# Design review: a minibinder for indolepyruvate oxidoreductase subunit beta

## The starting interface

The starting design is a 92-residue minibinder against the beta subunit of indolepyruvate oxidoreductase from Eubacteriales. All structures and binding outcomes here are computational predictions, and none has been measured.

Target sequence: MSNTRSIAIVGVGGQGTVLTSDILIEGLVDLGFDVKKNEQHGLSQRGGSVNCMVKYGQAVYAPIIADGEADVVVAFEKIEALRWLKLLKAGGTLIVNDNEILPIPVKMGKASYPHDAIEQLQQTVEHVCPIRATELAQQLGTIRVASIILLGALVKKLGLEQYDWTALIRRKVPAKFLEANLKAYQVGLQSV

Starting design: MKIRKGDLKIAYLIKIGNTYYLFLSSDLGFLDPFEVVLKMLKKAIKPILEVESDDLEEALKKAREKLKPNTFILEISVSPEGYIQFPKLIKI

Here is the predicted structure of the unmutated complex.
């Protein structure tokens, strides 16, 4: 009964955080868990920030993840990992996409980007899984599949890889990108 | 899940002009660190420490007096042009 797991999936708008959370939730429901979701969109200097909170277990009473409650934070961009680090519990796992989405002030030379963010996180957080998901996705033909690479890594860290996630992926992704997304899932499983 | 030593504790150290402002993340609810800067500029929240100094090390020494061990500082600054600089993580 009592093993509620809390997952925060965070990123910049358009990176597929919502798709990843929706697939995760559907699989968790199929597995027989009670699942609650909260979705937040914030403003930032580089477009909207997206935070998808997913809680699952035998009985889940509220969707909100308090500071220090998350078992896993999946960050689609390095600054978003720093922004939402407060959610991660001691001993929790941080999966972070090793990519940079530079905001306009940085591109103009008017602000700095923390290029060493993953190195700093590795010195601070017990379990950091950096994945070059955007680069790997490009090698598969489109950066659009980076979200499914990160899903695969998440599934592995949750110990849920025996469920048939590929069936959900077939239903949820556009047919023209199906093969790339199926490969992306496998790459994600193997990246952790 | 095994019992872990201490929760991850995060404080925000925000530099605006010649002053550092310290906040505990736990006191701020669901605000992210960029929203903290905006609310502070509007005087909607109060820091637990103000250090009138341009010297980061002086601010960190005073911050350590206020913070529990194993606290990590997320340092944020506002540029003269008004841009929020992206955060840097500091262990104390």
């Amino acid at each position: 009964m009592s093993n509620t797991r809390s997952i925060a999936i965070v990123g910049v708008g358009g990176q597929g955080t919502v798709l990843t959370s929706d697939i995760l939730i559907e699989g968790l429901v199929d597995l027989g868990f009670d699942v609650k979701k909260n979705e937040q969109h914030g403003l930032s200097q580089r477009g909207g920030s997206v935070n998808c909170m997913v809680k699952y277990g035998q009985a889940v009473y509220a969707p909100i993840i308090a500071d220090g409650e998350a078992d896993v934070v999946v960050a689609f961009e390095k600054i978003e990992a720093l922004r939402w680090l407060k959610l991660l519990k001691a001993g929790g796992t941080l999966i972070v996409n090793d990519n940079e989405i530079l905001p306009i002030p940085v591109k103009m030379g008017k602000a700095s980007y923390p290029h060493d963010a993953i190195e700093q996180l590795q010195q601070t957080v017990e379990h950091v899984c950096p994945i070059r998901a955007t680069e790997l996705a490009q090698q598969l033909g489109t950066i659009r599949v980076a979200s499914i690479i990160l899903l695969g890594a998440l599934v592995k860290k949750l110990g849920l890889e025996q469920y048939d996630w590929t069936a959900l992926i077939r239903r949820k992704v556009p047919a023209k990108f199906l093969e790339a997304n199926l490969k992306a899932y496998q790459v994600g499983l193997q990246s952790v | 899940m095994k019992i872990r030593k201490g929760d991850l504790k995060i404080a925000y150290l925000i530099k605006i002009g010649n002053t550092y402002y310290l906040f505990l993340s736990s006191d701020l609810g669901f605000l992210d660190p960029f929203e903290v800067v905006l609310k502070m500029l509007k005087k909607a929240i109060k820091p637990i420490l103000e250090v009138e100094s341009d010297d980061l090390e002086e601010a960190l020494k005073k911050a350590r007096e206020k913070l529990k061990p194993n606290t990590f500082i997320l340092e944020i600054s506002v540029s003269p042009e008004g841009y929020i600089q992206f955060p840097k993580l500091i262990k104390i």

The binder's fifth strand lies along the target, with Tyr83 against target Pro105 and Lys110, Phe86 against a patch including target Ile79, and Leu89 against target Leu85, Gln120 and Thr124. Binder Leu8 and Ile10 also rest on target Leu85.

A binder loop adds polar contacts. Its Ser25 hydrogen-bonds to target Asp67, Gly29 and Leu31 make backbone hydrogen bonds to target Lys86, and Asp32 forms a salt bridge with target Arg83.

Each variant is built on the incumbent, the best design so far, and compared with it.

## The strands and neighboring loops

The I10E/Q85V variant is predicted to bind worse. In the incumbent, binder Ile10 in the first strand packs against target Leu85 and Lys86, while binder Gln85 in the fifth lies on target Ala111. The variant cannot be placed reliably. Glutamate may suit the greasy leucine surface poorly, and valine is shorter and less polar than glutamine, but neither edit can be blamed individually. Both are dropped.

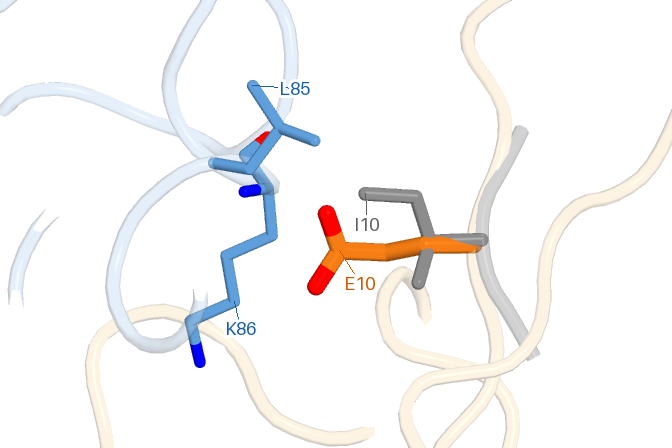
The I10E edit beside target Leu85 and Lys86, with the old side chain in gray, the new one in orange and target residues in blue. Here and below, any dashes link polar atoms that lie close in one sampled model; the text follows the consensus of the predictions, so the two can differ.

E81Y also ranks lower and is discarded. Binder Glu81 sits in a loop with no consistent target contact, and the tyrosine variant has no dependable pose. The edit trades a negative charge for an aromatic ring, but the contacts do not explain the loss.

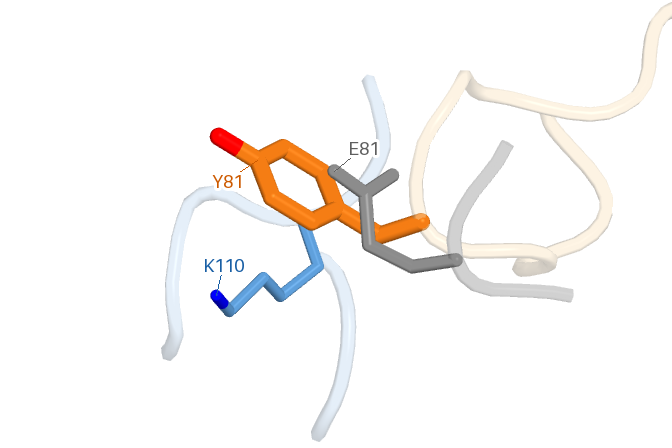
The E81Y edit with target Lys110.

D7N leaves the ranking essentially unchanged. Asp7, in a binder loop, only grazes target Ala90, and asparagine brushes Gly68, Lys89 and Ala90 just as lightly. The charge seems to matter little at this rim position, and the incumbent stays.

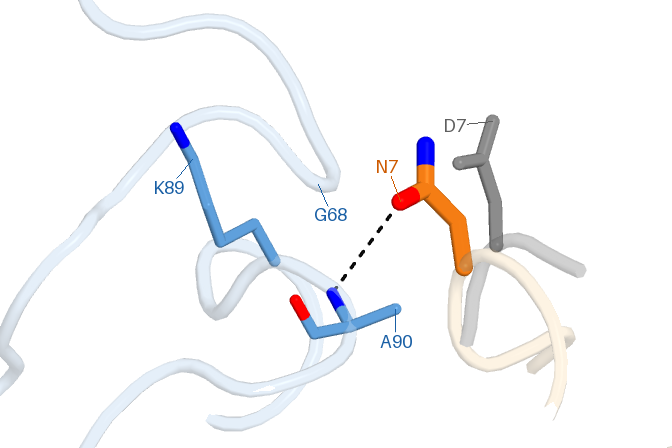
The D7N edit with target Gly68, Lys89 and Ala90.

L89K is computed to be unfavorable. Binder Leu89 packs against the target's helical residues Leu85, Gln120 and Thr124, and makes a backbone hydrogen bond to Gln120. With lysine, the binder's placement becomes uncertain. A flexible, charged side chain is probably a poor replacement for leucine's branched hydrocarbon here.

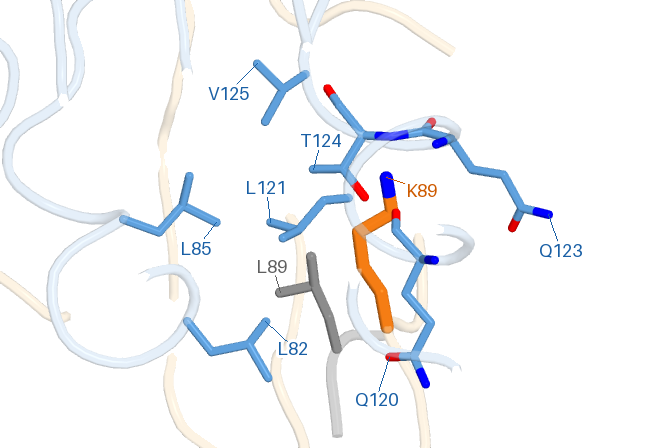
L89K laid onto the earlier design's pose, with target Leu82, Leu85, Gln120, Leu121, Gln123, Thr124 and Val125.

The calculation disfavors L89Q as well. No trustworthy pose emerges to replace the leucine's contacts. Because glutamine is neutral, charge alone is unlikely to explain both results, and the loss of hydrophobic packing is a better common explanation. Leu89 stays.

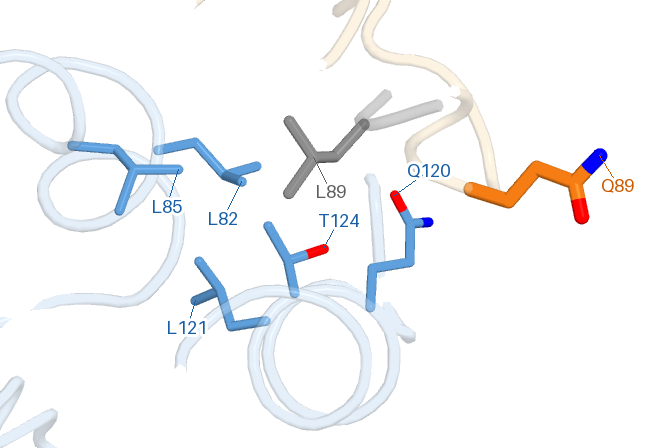
L89Q laid onto the earlier design's pose, with target Leu82, Leu85, Gln120, Leu121 and Thr124.

F30L ranks about level with the incumbent. Phe30, in the binder loop that carries Asp32, packs on target Ile64. Leucine keeps that contact and adds target Gln40, while binder Ser25 comes to rest against target Lys86. The aromatic ring appears dispensable when another hydrophobic group replaces it, but the edit offers no gain and is not kept.

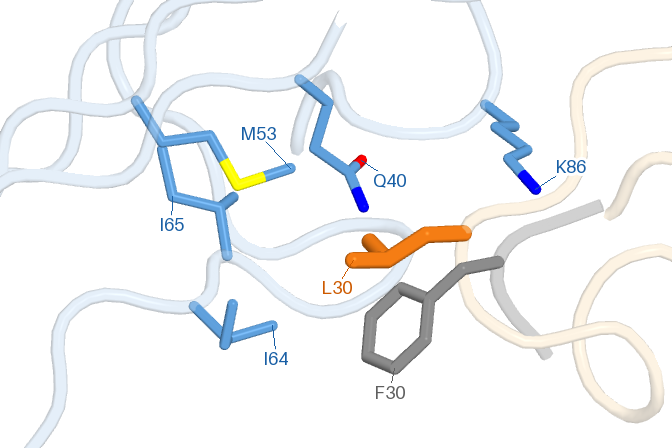
The F30L edit with target Gln40, Met53, Ile64, Ile65 and Lys86.

## The surface around target Leu85 and Lys86

L8R is predicted to bind better. At this binder loop position, leucine packs on target Leu85, whereas arginine gives up that contact and hydrogen-bonds to the backbone of target Leu88. Arginine's long side chain ends in hydrogen-bond donors well suited to a backbone carbonyl, and that bond plausibly outweighs the lost packing. This variant becomes the incumbent.

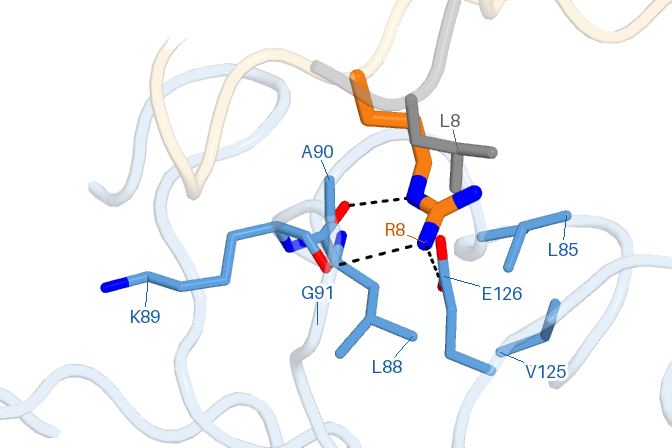
The L8R edit with target Leu85, Leu88, Lys89, Ala90, Gly91, Val125 and Glu126.

K88V ranks far lower and is rejected. Binder Lys88, in the fifth strand, makes only glancing contact with target Gln120, yet the valine variant has no well-defined binding mode. So light a contact does not account for so large a drop.

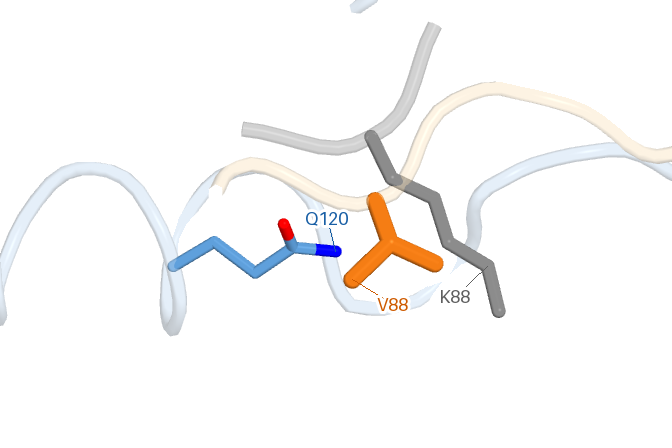
The K88V edit with target Gln120.

R8M is predicted to destabilize the complex. Methionine is long and flexible, but its side chain cannot donate arginine's hydrogen bond to the target Leu88 backbone, and the pose becomes unreliable. Both leucine and methionine now rank below arginine, which suggests that the polar tip is what helps. Arg8 is retained.

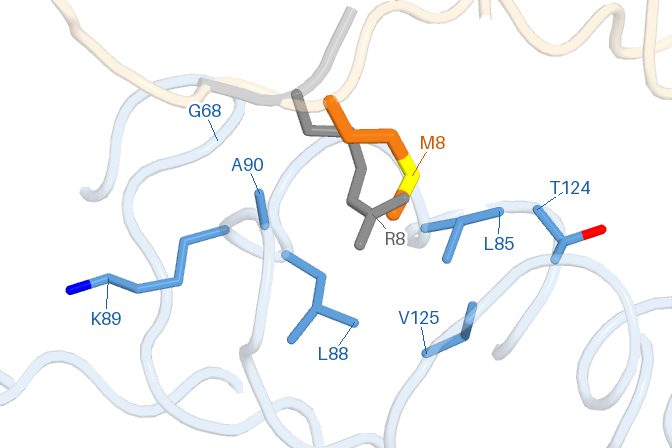
The R8M edit with target Gly68, Leu85, Leu88, Lys89, Ala90, Thr124 and Val125.

Y12D is strongly disfavored by the calculation and is dropped. Binder Tyr12, in the first strand, only skims target Lys86. Aspartate might seem a natural partner for that lysine, but no convincing complex results. The contacts leave this unexplained, although replacing a large ring with a poor strand former could unsettle the binder's own sheet.

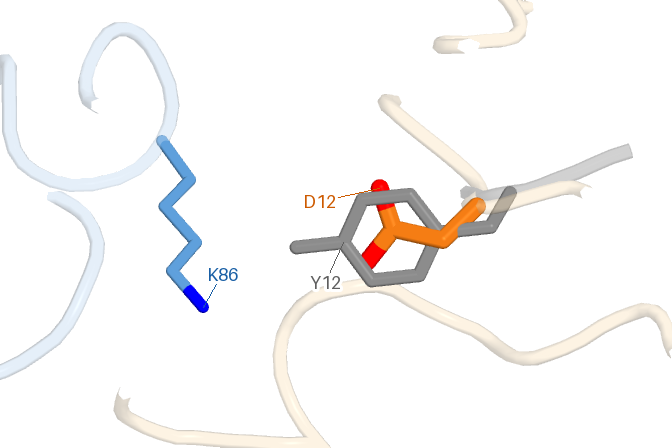
The Y12D edit with target Lys86.

## The fifth strand and the Phe30 loop

F30N/Y83D is predicted to bind much worse. In this incumbent, binder Phe30 lightly touches target Gln40, Ile65, Trp84 and Lys86, while binder Tyr83 packs against target Pro105 and Lys110. Both rings give way to small polar groups, and the variant cannot be positioned with confidence. Lost nonpolar surface is a likely cause, though the cost cannot be divided between the edits. Neither is kept.

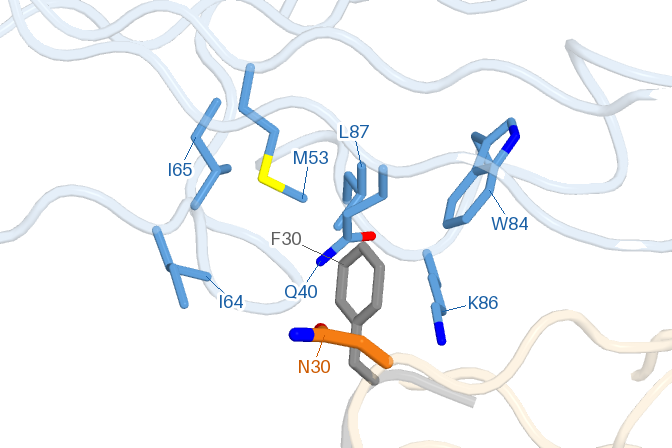
The F30N edit with target Gln40, Met53, Ile64, Ile65, Trp84, Lys86 and Leu87.

I10F/P87M ranks higher. Binder Phe10 keeps isoleucine's contacts with target Leu85 and Lys86 and extends to Leu82. Binder Pro87 had been only marginally in contact with target Leu82 and Pro114, whereas Met87 packs on Pro114 and makes a backbone hydrogen bond to target Gln120. Replacing proline frees a backbone NH, and both new side chains offer more hydrophobic surface, so either edit or both could be responsible.

The pose also shifts. Binder Phe30 gains packing on target Gly42 and Asn51 and a backbone hydrogen bond to target Arg83. The binder loop loses its Ser25 and Leu31 hydrogen bonds and its Asp32 salt bridge. Both edits are carried forward.

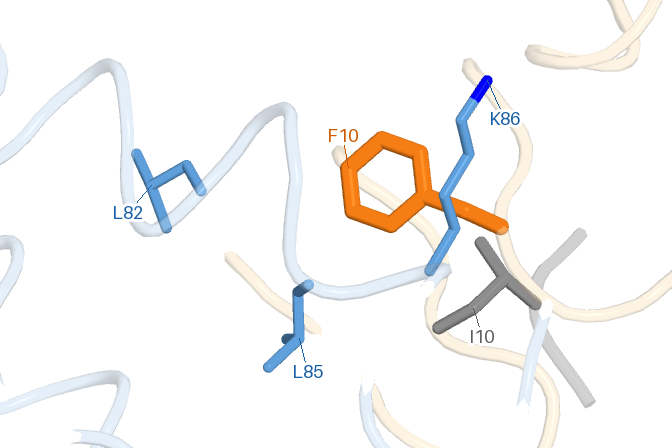
The I10F edit with target Leu82, Leu85 and Lys86.

I84P is computed to be favorable. Binder Ile84, in the fifth strand, packs on target Ala111 and forms backbone-to-backbone hydrogen bonds with target Lys110 and Ser112. Proline, which lacks a backbone NH, loses all of this and merely brushes target Gln45.

The binder moves again, giving up Phe30's recent contacts. In return, its Ser25, Leu31 and Asp32 recover their bonds to target Asp67, Lys86 and Arg83, respectively. The benefit probably comes from this repositioning, since proline itself contributes little contact. Pro84 joins the incumbent.

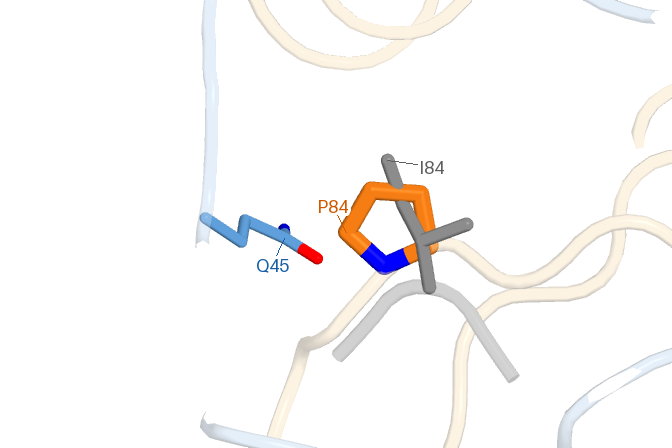
The I84P edit with target Gln45, with the old binder laid onto the new pose.

F30L/F34Y makes no appreciable difference to the ranking. Binder Phe30 now packs on target Gln40, Met53 and Trp84, while leucine uses Met53 and Ile64. In the binder's first helix, Phe34 packs on target Gln45, but tyrosine only grazes Gln45 and Arg83. Binder Asp32 gains contact with target Trp84. These exchanges appear to balance out, and the incumbent stands.

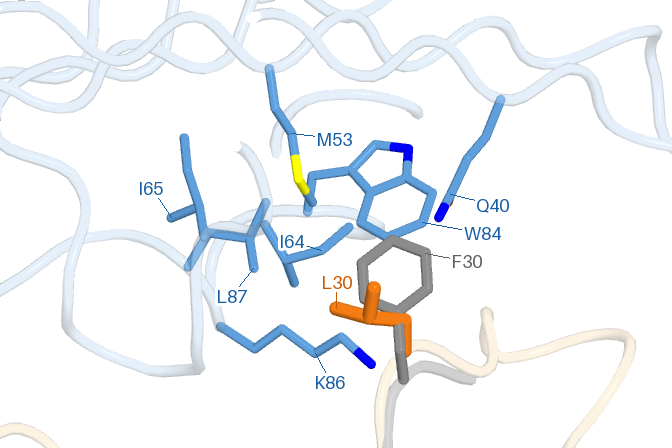
The F30L edit with target Gln40, Met53, Ile64, Ile65, Trp84, Lys86 and Leu87.

L89A is predicted to destabilize the complex greatly. Binder Leu89 by now packs among target Leu82, Leu85, Gln120, Leu121 and Thr124. Alanine preserves the backbone hydrogen bond to Gln120 but loses all that packing, and a backbone bond gained between binder Gly29 and target Lys86 does not compensate. Together with the lysine and glutamine results, this suggests that the site needs both bulk and hydrophobicity. Leucine is kept.

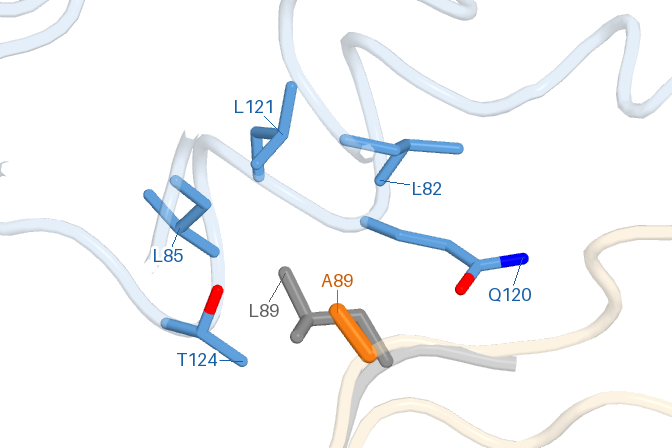
The L89A edit with target Leu82, Leu85, Gln120, Leu121 and Thr124.

## What the target asks of a binder

The best design carries L8R/I10F/I84P/P87M. It ranks far above the starting design, and its interface is predicted with confidence.

Final design: MKIRKGDRKFAYLIKIGNTYYLFLSSDLGFLDPFEVVLKMLKKAIKPILEVESDDLEEALKKAREKLKPNTFILEISVSPEGYPQFMKLIKI

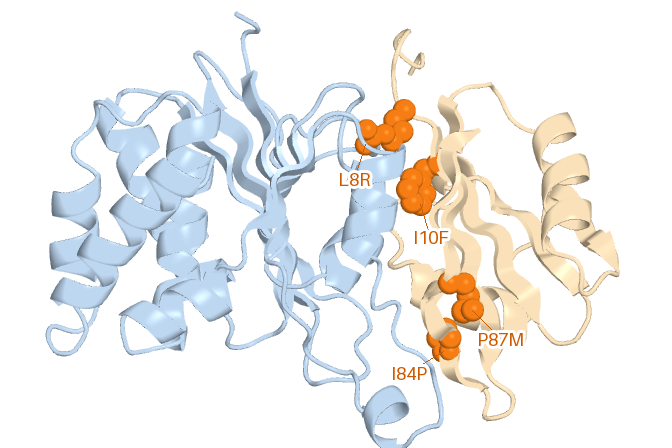
The whole final complex, with the target in pale blue, the binder in pale orange and side chains that differ from the start as orange spheres.

The predictions most clearly favor a sizeable hydrophobic side chain on the helical patch formed by target Leu82, Leu85, Leu121 and Thr124. Binder Leu89 fills that role, with Phe10, Phe72 and Phe86 covering the same patch and its surroundings. Phe10 and Met87 are favored as a pair, with the backbones of Met87 and Leu89 bonding to target Gln120.

Around this core, the calculations favor arginine at binder position 8 and the pose obtained with Pro84. In that pose, binder Ser25, Leu31 and Asp32 engage target Asp67, Lys86 and Arg83, binder Gln85 hydrogen-bonds to target Ser112, and binder Tyr83 covers target Pro105 and Lys110. Binder position 30 accepts phenylalanine or leucine, and position 7 accepts aspartate or asparagine.

The predictions argue against small or polar residues at binder position 89, purely nonpolar ones at position 8, and the paired edits I10E/Q85V and F30N/Y83D. They also disfavor Y12D, E81Y and K88V, so a binder residue with little target contact should not be assumed free to change.